# Shaping an Antibody Fv Against an Anti-Sigma Factor Antagonist

The target is an anti-sigma factor antagonist from an Anaerolineaceae bacterium.

Target sequence: MEIRTEIMKRTVLVTVSGEVNSATAPELDQLLREQIAAGHKNLVVNLQDVSFMSSAGLQALIGAQMKVRRMVPPGNVVLSEVPPRLKETFELVGFHHVFTLYDSNLEAVGSF

Starting binder, an antibody Fv with heavy and light chains, each numbered sequentially: VH: EVQLVESGGGLVQPGGSLRLSCAASGFTYNVGGMHWVRQAPGKGLEWVASIILSILHTSYADSVKGRFTISADTSKNTAYLQMNSLRAEDTAVYYCARVVIGDSGPIPLLYWGQGTLVTVSS VL: DIQMTQSPSSLSASVGDRVTITCRASQSISDLLAWYQQKPGKAPKLLIYSADILLSGVPSRFSGSRSGTDFTLTISSLQPEDFATYYCQQAKRQIATFGQGTKVEIK

Predicted complex (target, then binder):
């Protein structure tokens, strides 16, 4: 699993690649926590190259969303370029009720 | 290590109410859904209701909408099924079951409890 | 709504027989199909998920396959412990829809 961050005006684009499993999800969770602790509350998480995400990875995303929604003024975590296979998992666990999914980074960043 | 234990079954008259509980242990994360599945004597499996634990979003089979309410207390790792206006056709063994999102993808209804019997009879 | 049509409703077989059970989805569910085994008085047990993935600890005589919306559970050589009722289940959405079940009985 690889993670890349890009800081834009008032958003952070977090690009995740590879498998997000029980061994690698703590790295994603820590990175998201660090971005939020640094004051970033408008996050785009790009999942285009994520082959798979376990419960630990899903929990890291939910945790980040709950943290930013408690900030003043509230932030938001949005997801971009979610692969079809991962969308199937997301529908099963109800992520379409928690996150807005965008087809491109441009649209996701533009939502802020 | 992982366990689901149902409770609250029993004999109840038509029109009565009963509350089932499903206590979960051994789970690290509250991602995924908790489901109630019932089986009438000599019949097949019928999905009843589910709750997405992370957001408390509920879904119901048409046969129970308006009569049954699923809920959860994630601090106690427990889901509930409140059953009102009970009918003879609600007589069944009620199982709770849980979806797990494993390292290789979602695993549907991987864990099941032993079931609790609900008998609706005069 | 997704309907699951399972066939046959019952079958009789002898130890060593090859047994095939089919399940048809009323619309596409991708490969999001699970197979369960249930013995009398017991909760169902998951055998196969994602159409063809054996759960760890399930004997290799069990296999699953998919052709479009048609799904098949195969037991290559039936054993005495395999006499049970089998259910398919669509796992595409929060709603878990089961087939009617197939009872496998001793001949």
């Amino acid at each position: 699993m690889e993670i890349r961050t890009e800081i834009m005006k008032r958003t952070v684009l977090v690009t995740v690649s590879g498998e997000v499993n029980s061994a690698t999800a703590p790295e994603l969770d820590q990175l998201l926590r660090e971005q939020i602790a640094a004051g970033h509350k408008n996050l785009v998480v790009n999942l285009q190259d994520v082959s798979f995400m376990s419960s630990a990875g899903l929990q890291a995303l939910i945790g980040a969303q709950m943290k930013v929604r408690r900030m003043v003024p509230p932030g938001n975590v949005v997801l971009s370029e979610v692969p079809p296979r991962l969308k199937e998992t997301f529908e099963l666990v109800g992520f379409h009720h928690v996150f807005t999914l965008y087809d491109s980074n441009l649209e996701a960043v533009g939502s802020f | 290590e992982v366990q689901l234990v149902e409770s609250g079954g029993g004999l109840v008259q038509p029109g009565g109410s009963l509350r089932l509980s499903c206590a979960a242990s051994g789970f690290t994360y509250n991602v995924g859904g908790m489901h109630w599945v019932r089986q009438a004597p000599g019949k097949g499996l019928e999905w009843v209701a589910s709750i997405i634990l992370s957001i408390l979003h509920t879904s119901y089979a048409d046969s129970v909408k308006g009569r049954f309410t699923i809920s959860a207390d994630t601090s106690k790792n427990t889901a509930y099924l409140q059953m009102n206006s009970l009918r003879a056709e609600d007589t069944a063994v009620y199982y709770c079951a849980r979806v797990v999102i494993g390292d290789s993808g979602p695993i549907p209804l991987l864990y099941w409890g032993q079931g609790t019997l609900v008998t609706v009879s005069s | 709504d997704i309907q699951m049509t399972q066939s046959p409703s019952s079958l009789s077989a002898s130890v060593g027989d090859r047994v095939t059970i089919t399940c048809r989805a009323s619309q596409s569910i991708s490969d999001l199909l699970a197979w369960y085994q249930q013995k009398p008085g017991k909760a169902p047990k998951l055998l196969i998920y994602s159409a063809d993935i054996l759960l760890s600890g399930v004997p290799s005589r069990f296999s699953g396959s998919r052709s479009g919306t048609d799904f098949t559970l195969t037991i290559s050589s039936l054993q005495p412990e395999d006499f049970a009722t089998y259910y398919c289940q669509q796992a595409k959405r929060q709603i878990a829809t089961f087939g009617q079940g197939t009872k496998v009985e001793i001949k």

Nothing here has been tested at the bench: the structures and the binding outcomes alike are computed predictions.

## Trial 1: heavy S54Y and light K92Y

What happens when two loop positions both become tyrosine? Heavy S54, in CDR-H2, only grazes the target's I62. Light K92, in CDR-L3, has no lasting contact with the target. The starting design is the baseline.

With both replacements, the design is expected to be a stronger binder, and it becomes the new baseline. Heavy Y54 now packs against the target's I62, F95 and V98, and its side chain hydrogen-bonds to the backbone of V93 and G94. Light Y92 still finds no lasting contact. A large aromatic side chain with a polar end probably suits this mostly nonpolar patch better than a small serine.

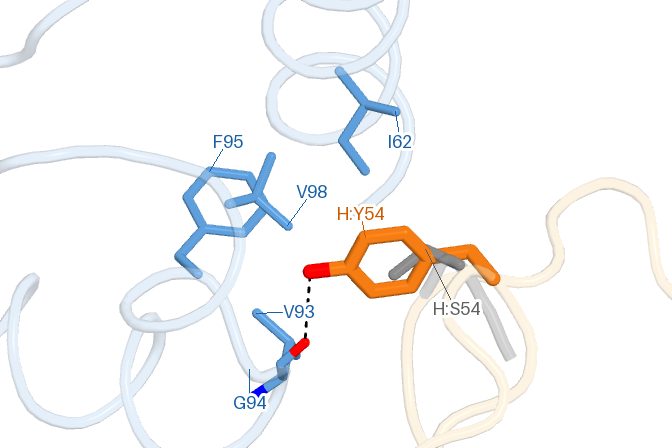
Close-up of heavy S54Y, with the old side chain in gray, the new one in orange and target residues I62, V93, G94, F95 and V98 in blue. Here and below, any dashes link polar atoms that lie close in one sampled model; some don't hold up in repeat predictions, and the text doesn't count them.

## Trial 2: heavy Y29V and light L32N

Can heavy Y29 in CDR-H1 give up its ring while light L32 in CDR-L1 turns polar? Heavy Y29 packs on the target's S55, A56 and Q59; light L32 packs on E88.

Predicted affinity decreases sharply, so the baseline stands. Heavy V29 makes no lasting contact, while light N32 hydrogen-bonds to the target's E88. Elsewhere, heavy I55 no longer packs on H97, and light D31 loses its salt bridge with R85. Valine is probably too small to replace the tyrosine's contacts, though the two replacements cannot be judged separately.

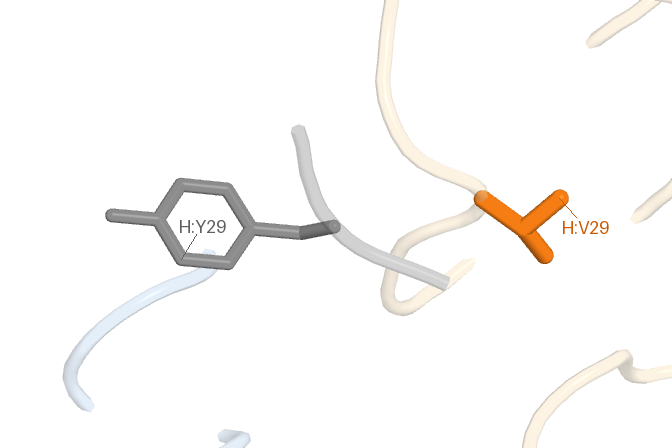
Close-up of heavy Y29V, with the old binder laid onto the new pose and no target residue near enough to be drawn.

## Trial 3: heavy Y54R, I101Y and S104A

Does the heavy chain tolerate a charge in CDR-H2 along with two changes in CDR-H3? Heavy Y54 holds the contacts described in trial 1. Heavy I101 packs on the target's S54, S55, L58 and V93, and its backbone hydrogen-bonds with S55. Heavy S104 lightly touches F52.

The triple variant is expected to be a much weaker binder, and the baseline is kept. The model gives no trustworthy placement for it on the target, so its new contacts cannot be read. One plausible factor is arginine's charge, a poor match for the nonpolar residues around heavy Y54.

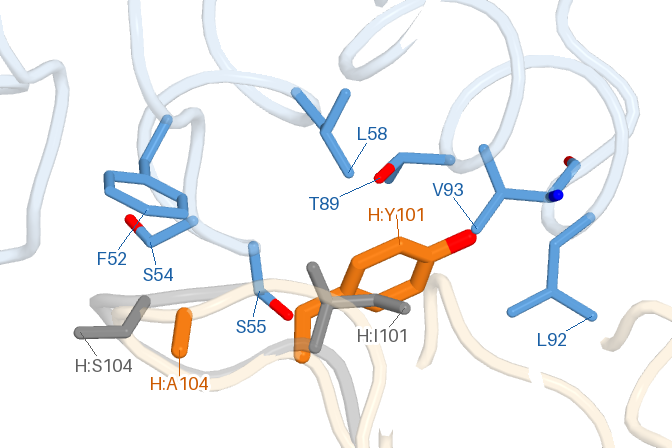
Close-up of heavy I101Y and S104A, with the variant laid onto the earlier design's pose near target residues F52, S54, S55, L58, T89, L92 and V93.

## Trial 4: heavy S104E and light R93L

What if one CDR-H3 residue gains a negative charge while a CDR-L3 residue loses a positive one? In the baseline, heavy S104 brushes the target's F52 and light R93 brushes L92.

Predicted affinity falls by a large margin, and the baseline does not change. Again the model cannot settle on how the variant sits. Two such slight contacts do not explain so large a loss, and the trial cannot say which replacement matters more.

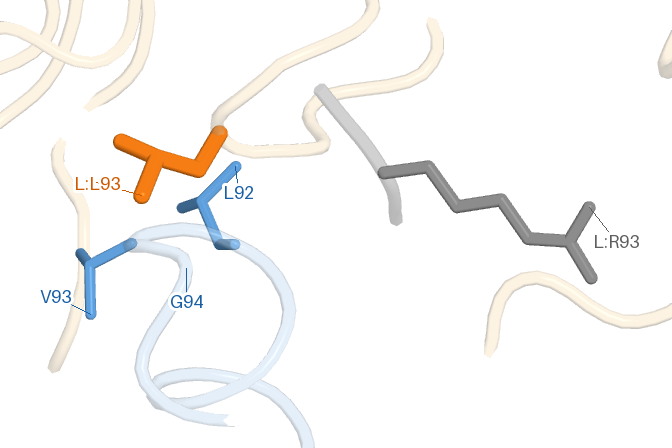
Close-up of light R93L, with the variant laid onto the earlier design's pose near target residues L92, V93 and G94.

## Trial 5: heavy I101P and D103Y

Can CDR-H3 accept a proline at 101 and a tyrosine at 103? Heavy I101 has the packing and backbone hydrogen bonds listed in trial 3. Heavy D103 packs on the target's N21 and hydrogen-bonds to S22, both to its side chain and to its backbone.

This pair, too, is expected to be a much weaker binder, leaving the baseline in place. The predicted placement is too uncertain to interpret. Tyrosine is bulkier than aspartate and lacks its charge, so it may not fit the polar spot at N21 and S22, but the proline could be equally to blame.

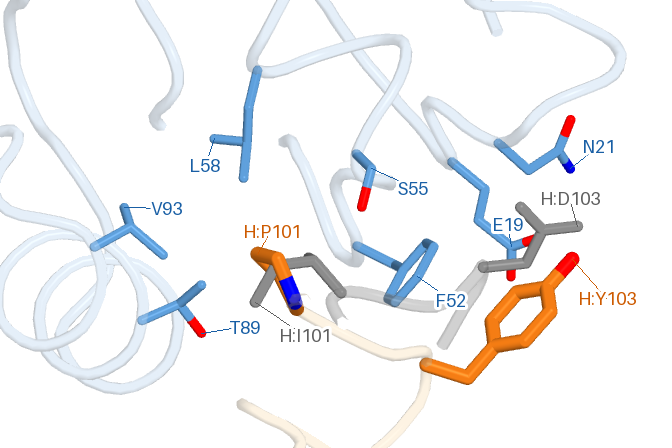
Close-up of heavy I101P and D103Y, with target residues E19, N21, F52, S55, L58, T89 and V93.

## Trial 6: heavy Y29D, S104R and P108G

How does the design respond to an acid in CDR-H1 together with two new residues in CDR-H3? Heavy Y29 packs on the target's S55, A56 and Q59, heavy S104 lightly touches F52, and heavy P108 makes no lasting contact.

Predicted affinity increases, and all three replacements pass into the new baseline. Heavy D29 hydrogen-bonds to the target's S55, heavy R104 packs on F52, and heavy G108 stays clear of the target. Light Q94 also gains a hydrogen bond to the backbone of E91. A short, polar side chain at 29 seems compatible with S55, but the gain belongs to the set.

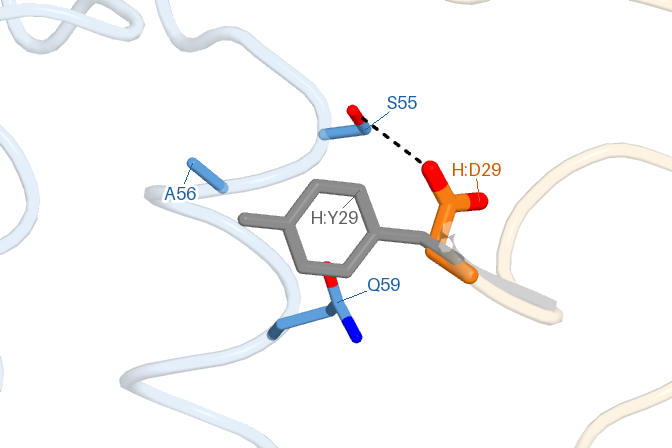
Close-up of heavy Y29D, with target residues S55, A56 and Q59.

## Trial 7: heavy G105S and light Q94M

Would a small polar residue in CDR-H3 and a nonpolar one in CDR-L3 help? Heavy G105 touches the target's F52 only slightly, while light Q94 hydrogen-bonds to the backbone of E91.

The variant is expected to be a weaker binder, so the baseline remains. Heavy S105 lightly meets F52 and R85, and light M94 merely skims E91 and L92. Heavy I55 and I101 pick up some packing, but heavy R104 loses its packing on F52. Methionine's nonpolar side chain cannot replace glutamine's hydrogen bond, which may account for part of the loss.

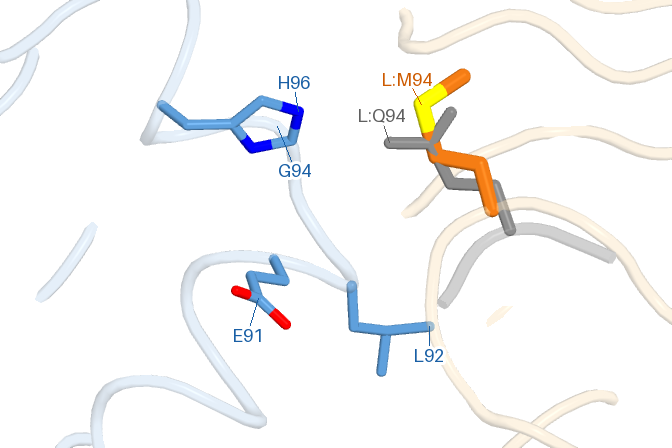
Close-up of light Q94M, with target residues E91, L92, G94 and H96.

## Trial 8: heavy Y54L and light Y92P

Is nonpolar bulk enough at heavy 54? Heavy Y54 packs on the target's I62, V93, F95 and V98 and hydrogen-bonds to the backbone of V93. Its partner in this trial, light Y92, only brushes E91.

Predicted affinity drops steeply, and the baseline is retained. Heavy L54 still packs on I62, F95 and V98, but its hydrogen bond is gone. Light P92 packs on the target's L92, while light Q94 loses its bond to E91 and heavy H57 its packing on H97. Leucine's lack of a polar group is a likely contributor, though light Y92P may be another.

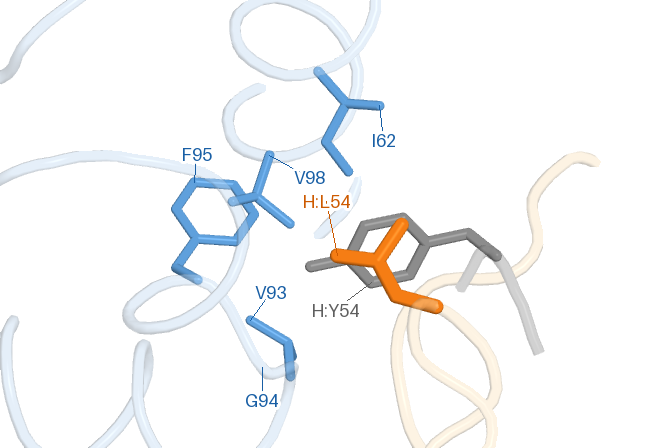
Close-up of heavy Y54L, with target residues I62, V93, G94, F95 and V98.

## Trial 9: heavy V31W and light Q94Y

Do two larger aromatic residues improve the fit? Heavy V31, in CDR-H1, packs on the target's L58, Q59 and V93. Light Q94 hydrogen-bonds to the backbone of E91.

The design is expected to be a much weaker binder, and the baseline holds. Heavy W31 packs on S55, L58, V93 and F95; light Y94 packs on L92, H96 and H97 and hydrogen-bonds to H97. Yet heavy Y54 loses its bond to V93 and its packing on V98. Tryptophan's size may disturb its neighbors, so that added contacts do not pay for those lost.

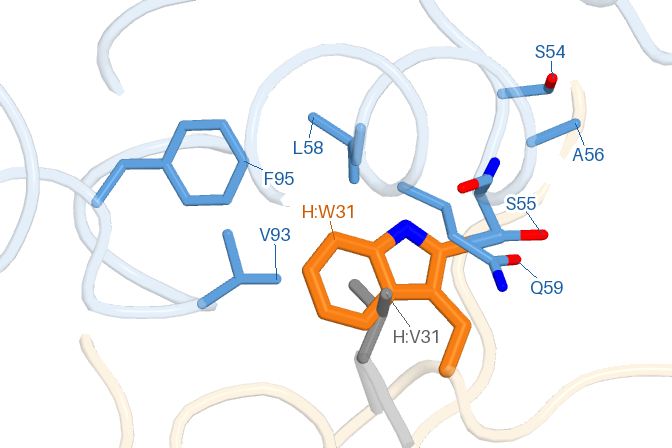
Close-up of heavy V31W, with target residues S54, S55, A56, L58, Q59, V93 and F95.

## Trial 10: heavy Y54L and I55M

What if heavy Y54L is paired instead with a longer, flexible neighbor? Heavy Y54 has the contacts given in trial 8, and heavy I55, also in CDR-H2, packs on the target's H97.

Once more predicted affinity decreases greatly, and the baseline stays put. Heavy L54 keeps its packing on I62 and F95 but has no hydrogen bond. Heavy M55 moves to G94 and V98. Light Q94 loses its bond to E91 as well. The missing polar group at 54 again offers a reasonable explanation, without clearing I55M.

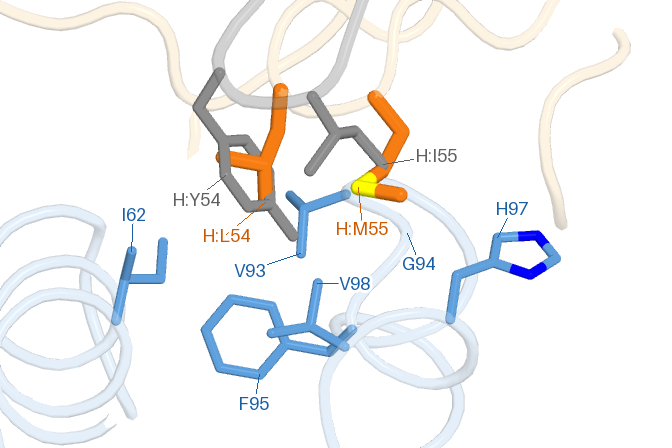
Close-up of heavy Y54L and I55M, with target residues I62, V93, G94, F95, H97 and V98.

## Trial 11: heavy I55S and D103L, light D31K

Can polar and nonpolar character be exchanged in the heavy chain while a light-chain charge is reversed? Heavy I55 packs on the target's H97, and heavy D103 packs on N21 and hydrogen-bonds to S22. Light D31 forms a salt bridge with R85 but lies close to the like-charged E88.

The variant is expected to be a far weaker binder, so it is not carried forward. Heavy S55 just touches V98, heavy L103 turns to F52, and light K31 has no lasting contact. Heavy I101 also loses its packing on S54 and S55. Leucine cannot make aspartate's polar contacts, a likely part of a loss shared by three replacements.

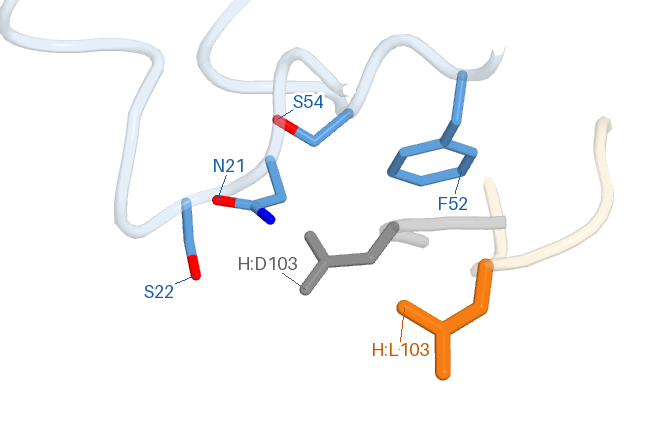
Close-up of heavy D103L, with target residues N21, S22, F52 and S54.

## Trial 12: heavy D29E, Y54R and R104G

Does a longer acid work at heavy 29 when 54 becomes arginine and 104 loses its side chain? Heavy D29 hydrogen-bonds to the target's S55, heavy Y54 keeps its packing and its bond to V93, and heavy R104 packs on F52.

Predicted affinity decreases markedly; the baseline survives. Heavy E29 packs on S55 without the hydrogen bond, heavy R54 packs only on I62, and heavy G104 barely reaches F52. Light Q94 also loses its bond to E91. A charged side chain among nonpolar residues probably hurts at 54, but the other two changes may contribute.

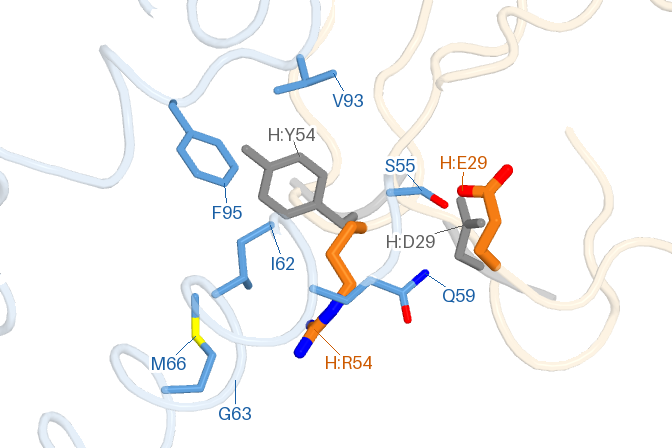
Close-up of heavy Y54R and D29E, with target residues S55, Q59, I62, G63, M66, V93 and F95.

## Trial 13: heavy D103L and P106W

Will CDR-H3 accept more nonpolar bulk at two positions? Heavy D103 makes its polar contacts with the target's N21 and S22, while heavy P106 packs on T89 and L92.

The answer is a much weaker expected binder and an unchanged baseline. No reliable arrangement on the target emerges, so there are no new contacts to interpret. Losing aspartate's polarity may matter, as may the far larger tryptophan.

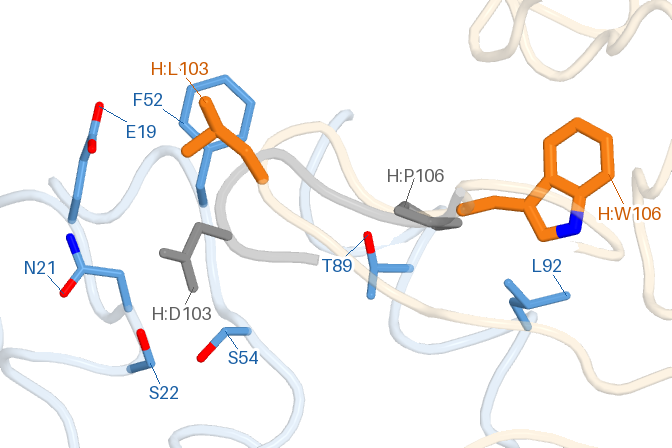
Close-up of heavy D103L and P106W, with the variant laid onto the earlier design's pose near target residues E19, N21, S22, F52, S54, T89 and L92.

## Trial 14: heavy H57Y and light I29S

What does a different aromatic residue do at the end of CDR-H2, alongside a polar replacement in CDR-L1? Heavy H57 packs on the target's H97; light I29 has no lasting contact.

Predicted affinity increases, and both replacements enter the new baseline. Heavy Y57 still packs on H97, and light S29 remains away from the target. Heavy I55 now packs on V98 and light R93 on H96, although light D31 gives up its salt bridge with R85. Tyrosine's larger ring may favor the contact with H97, but I29S could also play a part.

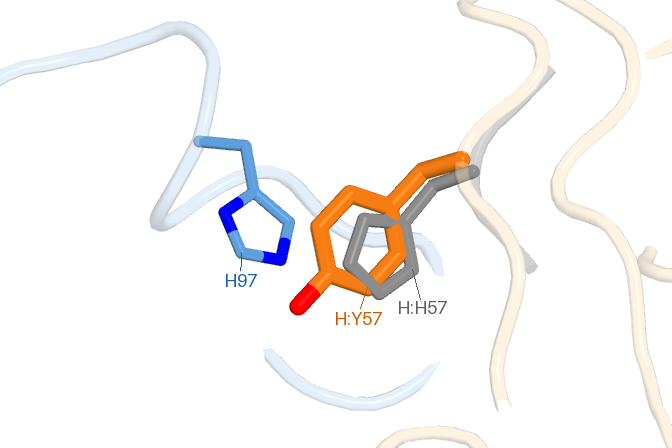
Close-up of heavy H57Y, with target residue H97.

## Trial 15: heavy L110A, light D31N and L33F

Do three replacements at the edge of the interface or beyond it matter? Heavy L110 and light L33 have no lasting target contact, and light D31 only skims E88.

Predicted affinity is essentially level, and the baseline is left as it is. Light N31 lightly touches R85 and E88, the other two new residues stay out of contact, and light L32 gains packing on the target's L92. With so little contact at stake, a small effect is unsurprising.

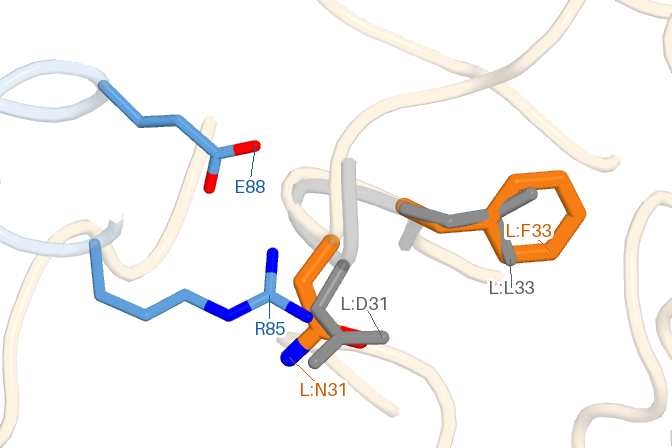
Close-up of light D31N and L33F, with target residues R85 and E88.

## Trial 16: heavy D29Y and R104Y, light S29I

Do tyrosines at heavy 29 and 104 suit this version of the design? Heavy D29 hydrogen-bonds to the target's S55 and packs on Q59, heavy R104 slightly touches F52, and light S29 touches nothing steadily.

The variant is expected to be a weaker binder, and the baseline is not replaced. Heavy Y29 packs on S55, A56 and Q59, and heavy Y104 packs on F52; light I29 has no lasting contact. Light D31 regains its salt bridge with R85, but light R93 loses the one it has with E91. These mixed changes do not clearly explain the outcome.

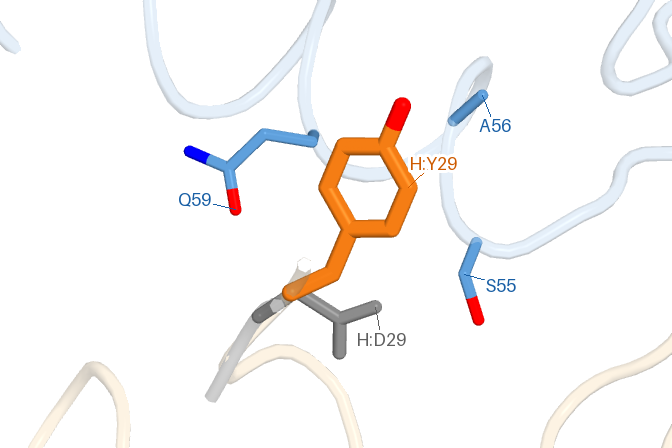
Close-up of heavy D29Y, with target residues S55, A56 and Q59.

## The final design

The overall best is the design from trial 14. It carries heavy Y29D, S54Y, H57Y, S104R and P108G, with light I29S and K92Y, and is expected to be a far stronger binder than the starting design.

Final binder sequence: VH: EVQLVESGGGLVQPGGSLRLSCAASGFTDNVGGMHWVRQAPGKGLEWVASIILYILYTSYADSVKGRFTISADTSKNTAYLQMNSLRAEDTAVYYCARVVIGDRGPIGLLYWGQGTLVTVSS VL: DIQMTQSPSSLSASVGDRVTITCRASQSSSDLLAWYQQKPGKAPKLLIYSADILLSGVPSRFSGSRSGTDFTLTISSLQPEDFATYYCQQAYRQIATFGQGTKVEIK

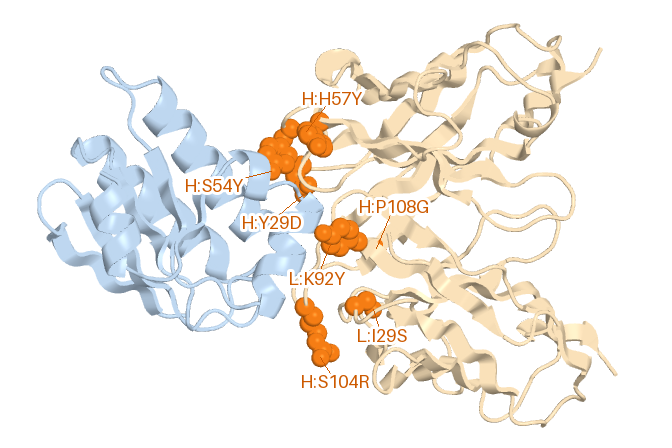
The whole final complex, with the target in pale blue, the binder in pale orange and the side chains that differ from the start as orange spheres.

## What this target wants from a binder

The predictions favor a nonpolar center with polar contacts around it. Heavy 54 has the clearest pattern: tyrosine fits the target's I62, F95 and V98 and bonds to the backbone of V93. Leucine and arginine both accompany large predicted losses there, though always with other replacements.

Around it, the predictions favor keeping compact nonpolar residues at heavy 31, 55 and 101, where every alternative tried comes with a large loss. An aromatic residue at heavy 57 suits H97. At heavy 29, aspartate is preferred in the sets tried, with its hydrogen bond to S55; valine, glutamate and a return to tyrosine all appear in weaker variants.

At heavy 103, aspartate is worth keeping for N21 and S22, since neither tyrosine nor leucine fares well. Heavy 106 favors proline against T89 and L92. Arginine at heavy 104 belongs to the best design, but its own contribution is unresolved.

On the light chain, the predictions favor glutamine at 94, bonded to the backbone of E91 and L92, and arginine at 93, paired with E91. Light 30 and 32 pack on E88, while light 31 tolerates asparagine in its one mild trial. What to avoid, then, is charge at heavy 54, oversized residues at heavy 31, and nonpolar replacements at heavy 103 or light 94. Because most replacements come in groups, these remain preferences to test one at a time.